A binder at this site has to satisfy different kinds of chemistry at once: a strand whose backbone offers hydrogen bonds, a helix that mixes greasy side chains with polar ones, and a neighbouring stretch that runs from methionine through serines to tyrosine. The site belongs to an ACT domain-containing protein from unclassified archaea, and the design was a 71-residue minibinder.

Target sequence (possibly one domain of the protein): MNITGATYEVIAEYPYIEHYLSKRLVNYRALAREIRPGVATKIGREVNIQSIVTALRRLSYDKDSRKEPVDDILSKSEISLRYDLALITVELTRYIHGKILELHRNTGDEGYLLLQGLESLTIVVKDSHLSFLEKLFKDSILKKIENLAGVVVKSPEDIADTPGVITRLTSLLSAENINIVEMMSSYSETFLLVEEGDALACIEAIRREMKRARGIK

Starting binder: DSSLMFEFIEAPEKNMFMTVGRVFDEKEGKYKFLLSVYYYNPDNNEILKIEKYEFDKYKDVKAKIKEVLSQ

The two are predicted to dock like this:
């Protein structure tokens, strides 16, 4: 085993260090001093600090361009915008499922998204359906938020089979300080509900990441 | 234990509709599919019966839907 391979194996024992290396937020000489005993043990001889620094610098470049399964999914994904959305949260009552049937009949397949929690139902609709929902759920309404946009990432495969898609998307938005009002994922689509004023920044962040993924070999 | 309902199937000739959603199973640490089958009174849309089925794979949900519709 060479010094580079041993360095990679020791770094793998530090779960957060690879992230900081990819962002170049690490003092390489300090880290090399910390891991040198482990590297020397794996090689069976003494190693100098500079050789470990060189390996860490190389790992930093390699991590930045390394292709992951999530990158493959994102490279094949499409992004779209749904505007003029509102969110209503309602109490779960014994009548809720009959009201879901009425909702479907009035809005069709294109008109709403449903997220059922333990004690409530969250409904995302076009603003044009809001008055109908208010009449349908009247006294059961717990929360209402208007002026929302939905950023939809559609993937060619069941995203449940590729860990990290949702984590990658939420991390991108967190890095841009974009508040996610609600997030929903079907088997092939991820819906990111944001304030209307954040929609373009959200799309741009995700498109930039999709372009990065498409450029990885 | 929240779930997204992403598919709705209506069979009005059977006074029935179905929903498909994703649920997280904490005991197994993974997402599953939930098929809910609703039978309703067509005069007032009151729900008379609910049957629930859980599956690991989407293809098994589609197979169950076909089975239910053929009854």
């Amino acid at each position: 085993m060479n010094i580079t391979g041993a360095t990679y194996e020791v770094i793998a024992e530090y779960p957060y260090i690879e992230h900081y290396l990819s962002k170049r937020l690490v003092n390489y000489r300090a880290l090399a001093r910390e891991i040198r005993p482990g590297v020397a043990t794996k090689i069976g001889r003494e190693v100098n600090i500079q050789s470990i620094v060189t390996a860490l610098r190389r790992l930093s470049y390699d991590k930045d361009s390394r292709k992951e399964p999530v990158d493959d999914i994102l490279s094949k994904s499409e992004i779209s915008l749904r505007y003029d959305l509102a969110l209503i949260t309602v109490e779960l009552t014994r009548y809720i499922h009959g009201k879901i049937l009425e909702l479907h009949r009035n809005t069709g397949d294109e008109g709403y998204l449903l997220l059922q929690g333990l004690e409530s139902l969250t409904i995302v609709v076009k603003d044009s359906h809001l008055s109908f929902l208010e009449k349908l759920f009247k006294d059961s309404i717990l929360k209402k938020i208007e002026n929302l946009a939905g950023v939809v990432v559609k993937s060619p495969e069941d995203i449940a089979d590729t860990p990290g898609v949702i984590t990658r998307l939420t991390s991108l938005l967190s890095a841009e300080n974009i508040n996610i009002v609600e997030m929903m994922s079907s088997y092939s689509e991820t819906f990111l509900l944001v304030e209307e004023g954040d929609a373009l920044a959200c799309i741009e962040a995700i498109r930039r990441e999709m372009k990065r993924a498409r450029g990885i070999k | 234990d929240s779930s997204l309902m992403f598919e709705f199937i209506e069979a009005p000739e059977k006074n029935m509709f179905m929903t498909v959603g994703r649920v997280f199973d904490e005991k197994e640490g993974k997402y599953k599919f939930l098929l809910s089958v609703y039978y309703y009174n067509p005069d007032n849309n009151e729900i008379l019966k609910i049957e629930k089925y859980e599956f690991d794979k989407y293809k098994d949900v589609k197979a169950k839907i076909k089975e239910v519709l053929s009854q």

The structures and binding effects described here are plausible, but all were computed and none measured. Residues numbered up to 71 are the binder's, and higher numbers are the target's.

At the start, the binder's first strand made backbone hydrogen bonds to target L114 and Q116. Side chains from its sheet met the helix carrying H97, L101, H104 and R105, while others reached the stretch from M184 to Y187. Each trial edited the baseline, meaning the best design so far, and was compared with it.

## Trial 1: M5D and E10D

Both edits placed aspartate in the binder's first strand. M5 had packed against target I100 and L114, with a backbone hydrogen bond to L114, and E10 had formed a salt bridge with R105. The pair was predicted to be damaging, and no reliable binding arrangement emerged. A charge among greasy neighbours could be costly, as could a shorter reach toward R105.

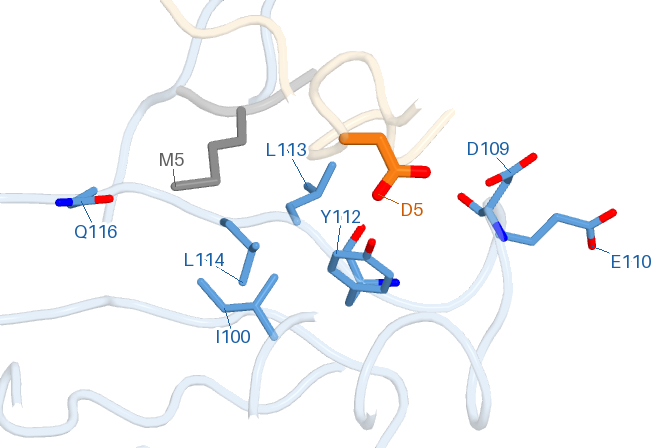
M5D overlaid on the baseline pose near I100, L114 and Q116, with the old side chain gray, the new one orange and target residues blue, as in all close-ups. Only one of the repeated predictions is pictured each time, with dashes for its possible hydrogen bonds; the text counts only contacts that most of the models share.

## Trial 2: L4F and Y38F

L4, in the first strand, had rested on target M184, S185 and S186. Y38, in the third, had packed against H97 and hydrogen-bonded to it. Putting phenylalanine at both was predicted to be advantageous, and this became the baseline.

F4 kept the leucine's partners and added L113, while F38 stayed on H97 without the hydrogen bond. Elsewhere, binder F33 gained A160 and I47 lost G98. The larger ring at position 4 may have filled its space better, though either edit could have driven the gain.

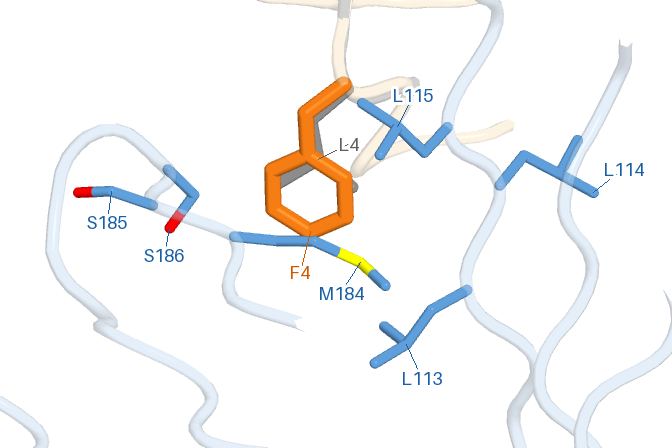
L4F beside target L113, M184, S185 and S186.

## Trial 3: M5D, F17N and F38E

Three hydrophobic side chains became polar or charged. M5 had been lying against target L114 and Q116, second-strand F17 against H97 and L101, and F38 against H97. The prediction was severely damaging, with no dependable pose. Removing so much nonpolar surface probably undermined packing on both the target's strand and its helix.

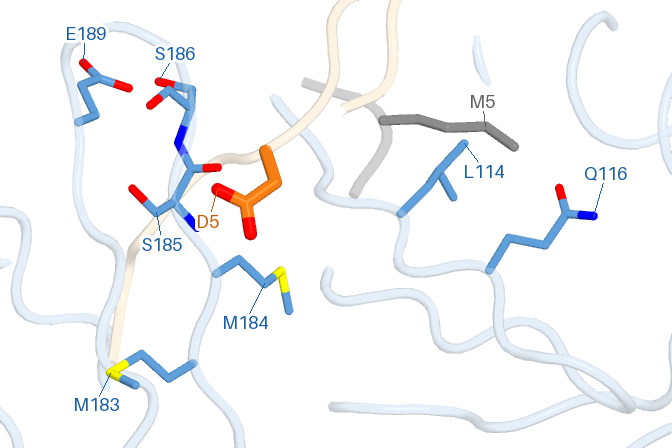
M5D overlaid on the baseline pose, with target L114, Q116 and M183 to S186.

## Trial 4: F8H

F8 reached from the first strand to I100, L101 and H104 on the target helix. Histidine there was predicted to be highly damaging on its own, and the binder could not be placed with confidence. Histidine keeps a flat ring but adds polar nitrogens, which likely suited this largely greasy patch poorly.

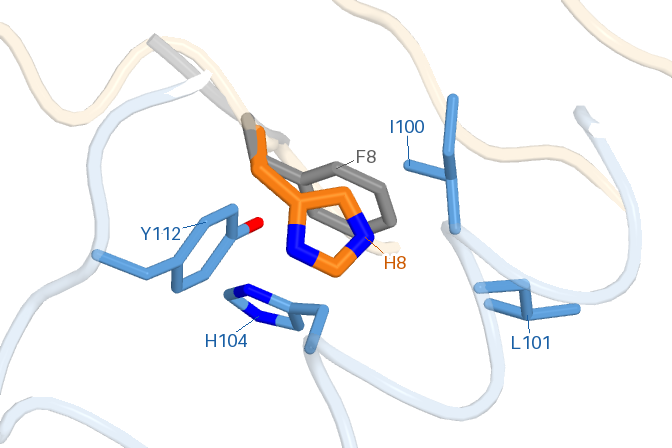
F8H overlaid on the baseline pose, near target I100, L101, H104 and Y112.

## Trial 5: Y40Q

Third-strand Y40 had done two jobs, packing on target L101 and hydrogen-bonding to R105. The switch to glutamine came out as strongly damaging in the prediction, leaving the pose uncertain. Glutamine can form hydrogen bonds, but it probably could not replace a broad ring that covered the leucine while holding a hydroxyl out to the arginine.

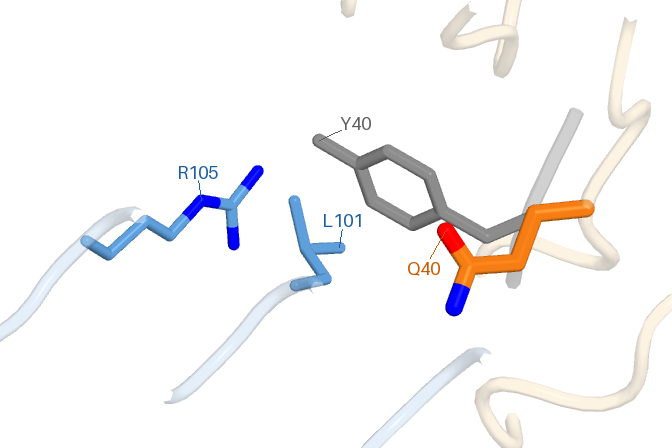
Y40Q with target L101 and R105.

## Trial 6: E10Q and D56E

E10Q neutralised the salt-bridge partner of target R105, and D56E lengthened a loop residue that had only grazed D161. Together they were predicted to be damaging, and no trustworthy pose resulted. The lost charge pairing is the likelier cause, although a longer acid near D161 might also have been repelled.

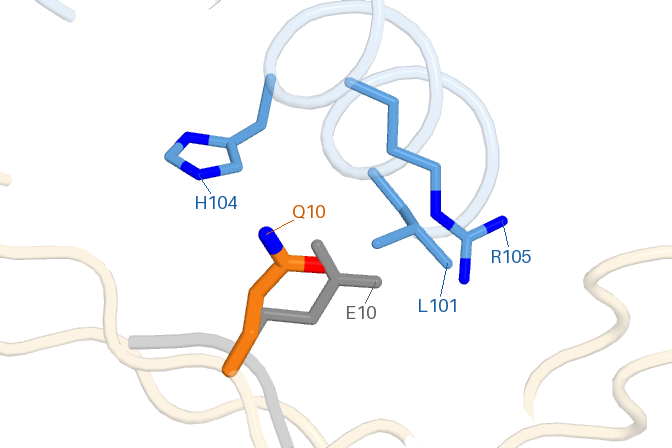
E10Q near target L101, H104 and R105.

## Trial 7: F17V

The ring of F17 had spanned target H97 and L101. Valine in its place was predicted to be very damaging, with no well-defined complex. Valine is hydrophobic and sits comfortably in strands, so the problem was probably size: it could not reach as far across the helix.

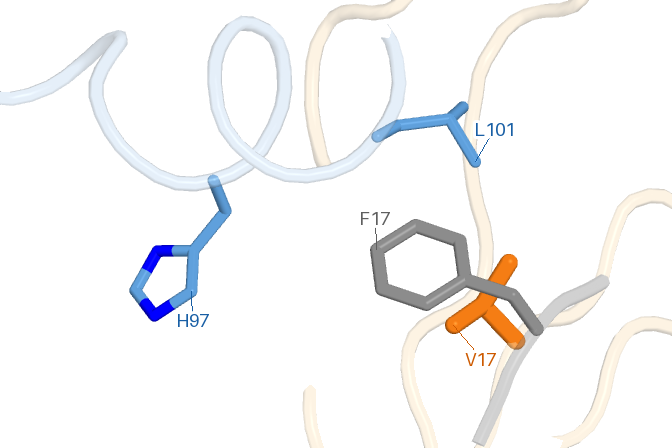
F17V facing target H97 and L101.

## Trial 8: M5I

M5 had touched target L114 and Q116, and its backbone was bonded to L114. Isoleucine was predicted to be advantageous here and was carried forward.

I5 kept the hydrogen bond and the packing on L114 but gave up Q116, so added contact does not explain the gain. Isoleucine is less flexible than methionine and favors strand geometry, which may have steadied the pairing with the target.

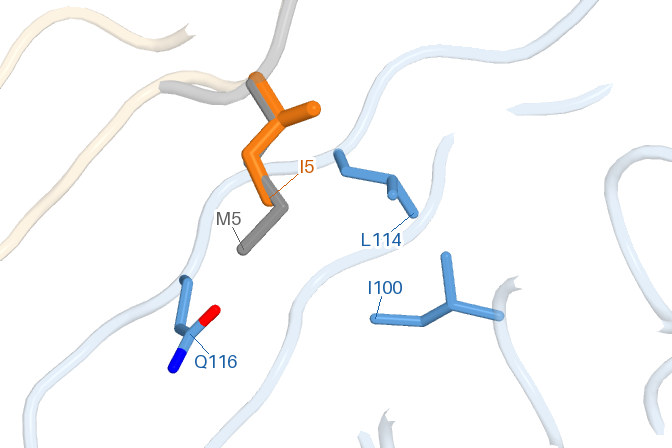
M5I among target I100, L114 and Q116.

## Trial 9: F4L, I5F and I50T

In the baseline, F4 lay against target L113, M184, S185, S186 and F191, and I5 against L114. Fourth-strand I50 only brushed H97. The combined edits were predicted to be heavily damaging.

L4 touched just L115 and M184, F5 kept its hold on L114 and added Q116, and T50 made no lasting contact. Thinner packing at position 4 is a plausible cause, but the other edits may share the blame.

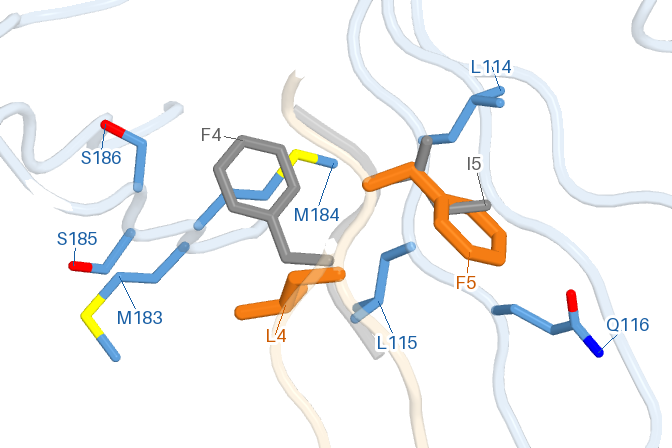
F4L and I5F with target L114 to Q116 and M183 to S186.

## Trial 10: S2E and F8Y

S2, in the binder's opening loop, had lightly touched target Q116 and G117, while F8 had packed on I100, L101 and H104. A strongly damaging effect was predicted for the two edits.

E2 rested on G117, and binder N45 gained a hydrogen bond to R105. Y8, however, left the helix for Y112 and L114. As with histidine, a polar group on this ring may have been unwelcome, though the new charge at position 2 could also have mattered.

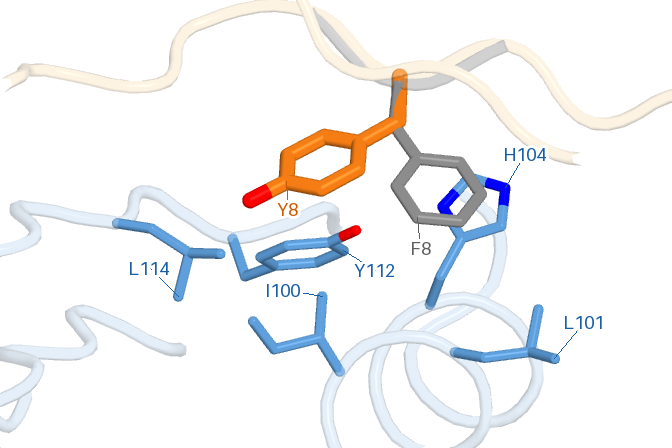
F8Y with target I100, L101, H104, Y112 and L114.

## Trial 11: F8L and I50W

One side chain shrank and another grew: F8 had covered target I100, L101 and H104, and I50 had scarcely reached H97. This combination was predicted to be advantageous and became the baseline.

L8 packed only on H104, while W50 settled against H97. Binder E10 also gained packing on H104, and N45 lost L101. The broad tryptophan ring may have supplied the benefit, with leucine keeping position 8 nonpolar, but neither was tested alone.

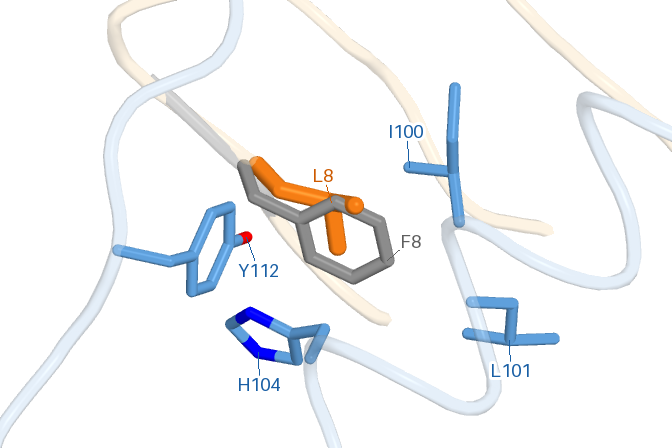
F8L near target I100, L101, H104 and Y112.

## Trial 12: E10W and I47Q

E10 had lain along target L101, H104 and R105 while forming its salt bridge, and loop residue I47 had packed on H97. Replacing them was predicted to be severely damaging.

W10 touched L101 and R105 but could not pair charges, and Q47 hydrogen-bonded to H97. Binder Y40 lost its bond to R105, and W50 lost H97. New contacts from I5 to Q116 and R22 to T162 apparently did not make up for the disruption along the helix.

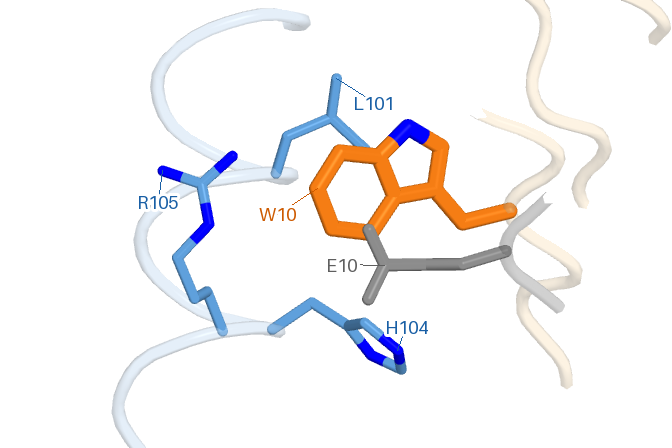
E10W against target L101, H104 and R105.

## Trial 13: S3V, V23F and V68I

First-strand S3 had made a backbone hydrogen bond to target Q116. Neither V23, in the second strand, nor V68, in the binder's helix, had touched the target consistently. The set was predicted to be advantageous, and all three edits were kept.

V3 preserved the backbone bond, F23 and I68 still made no steady contact, and binder R22 gained a hydrogen bond to the backbone of S185. The edited residues' contacts do not explain the result. Valine's preference for strands, or better packing within the binder, might.

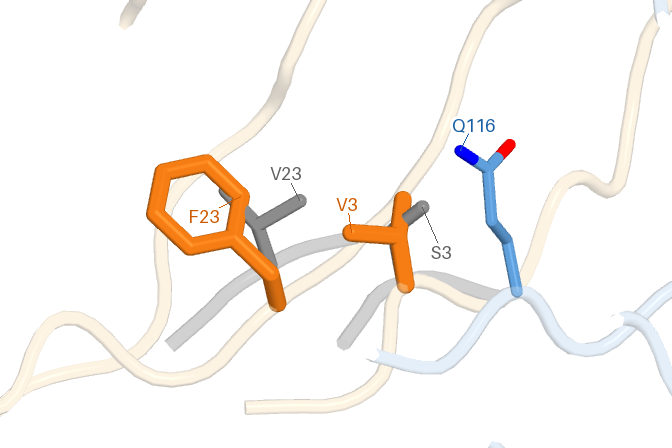
S3V and V23F, with target Q116.

## Trial 14: F4L and L8F

These edits restored two starting residues. F4 had been contacting target L113, M184 to S186 and F191, and L8 only H104. The reversal was predicted to be damaging.

L4 lost L113 and F191, while F8 recovered I100 and L101. Binder N45 regained L101, but E10 lost packing on H104 and R105, and R22 lost its bond to S185. The result fits a preference for phenylalanine at position 4, without isolating it.

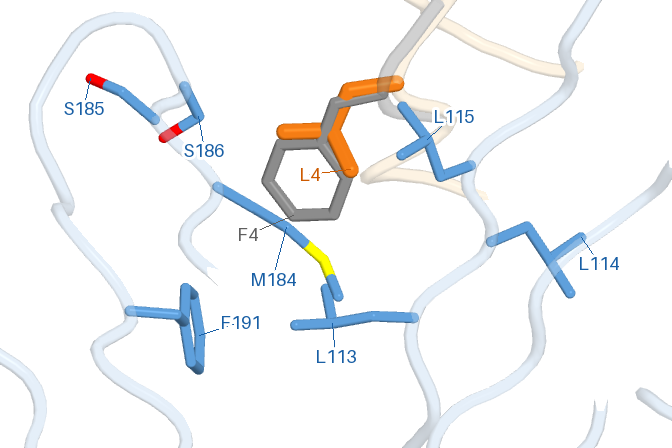
F4L with target L113, M184 to S186 and F191.

## Trial 15: F17Y

This edit added only a hydroxyl to the ring that packed on target H97 and L101. In the prediction it was damaging, though less so than valine had been against an earlier baseline.

Y17 kept both contacts and added a hydrogen bond to the backbone of H97. That bond may not have repaid the cost of taking the hydroxyl out of water.

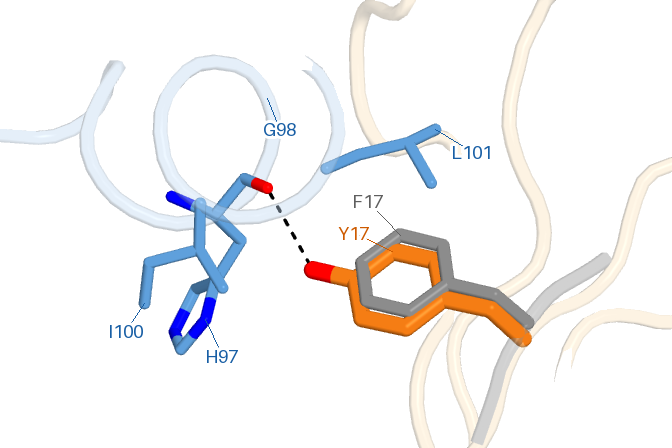
F17Y beside target H97, G98, I100 and L101.

## Trial 16: I5F, Y31E and Y40R

I5 had paired with target L114, third-strand Y31 had skimmed I166, and Y40 had engaged L101 and R105. Changing all three was predicted to be highly damaging and produced no convincing pose. R40 would put a positive charge near R105 while removing a ring that had already seemed important, though the other edits may have contributed.

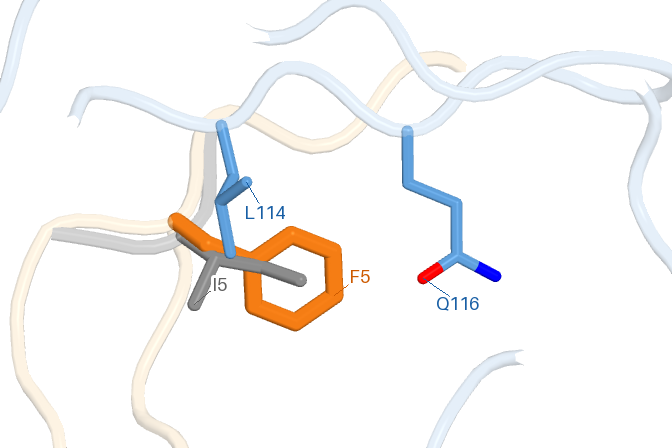
I5F overlaid on the baseline pose, near target L114 and Q116.

## Trial 17: V3S and F38Y

V3 had been backbone-bonded to target Q116, and F38 had packed on H97. Returning both to their starting identities was predicted to be damaging.

S3 kept the backbone bond, and Y38 again hydrogen-bonded to H97, but binder W50 lost H97 and R22 lost its bond to S185. The hydroxyl may have disturbed packing around the histidine, or serine may have loosened the strand.

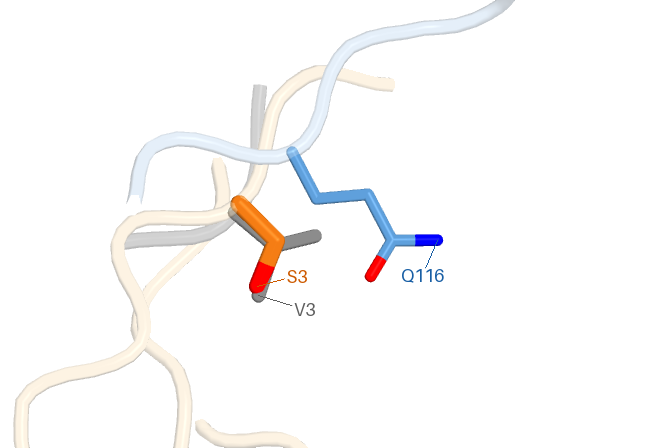
V3S next to target Q116.

## The final design

The best design came from trial 13 and was predicted to be a large improvement on the start, with a confidently modelled interface. It carried S3V, L4F, M5I, F8L, V23F, Y38F, I50W and V68I.

Final binder: DSVFIFELIEAPEKNMFMTVGRFFDEKEGKYKFLLSVFYYNPDNNEILKWEKYEFDKYKDVKAKIKEILSQ

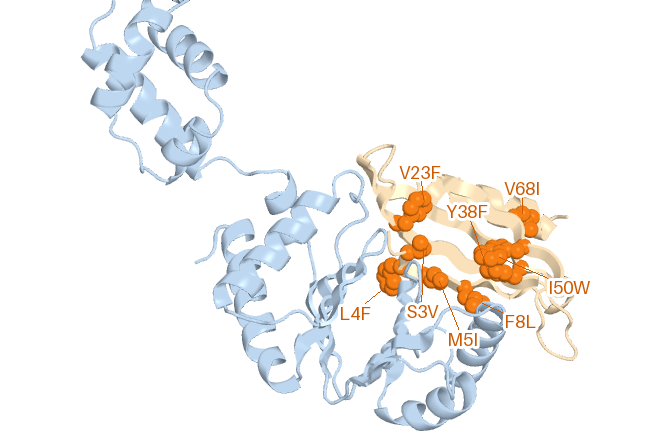
The final complex, with the target pale blue, the binder pale orange and side chains that differ from the start as orange spheres.

## What this target wants

The predictions favored a binder strand paired with target L114 and Q116. Isoleucine at position 5 had the clearest support, and valine at 3 and phenylalanine at 4 helped as parts of combined edits. F4 covered L113, M184 to S186 and F191, while the unedited F6, F33 and Y58 met Y187.

Against the target helix, they favored nonpolar side chains: phenylalanine at 17 across H97 and L101, leucine at 8 on H104, and, with less certainty, F38, I47 and W50 around H97. Target R105 was best served by glutamate at 10 and tyrosine at 40.

Designs fared worse in the predictions when they put a charge at 5, a polar ring at 8, or a smaller or hydroxylated side chain at 17, or when they replaced either partner of R105. Extra hydrogen bonds to H97 never accompanied a predicted gain, which suggests covering that residue with nonpolar surface and saving polar side chains for R105.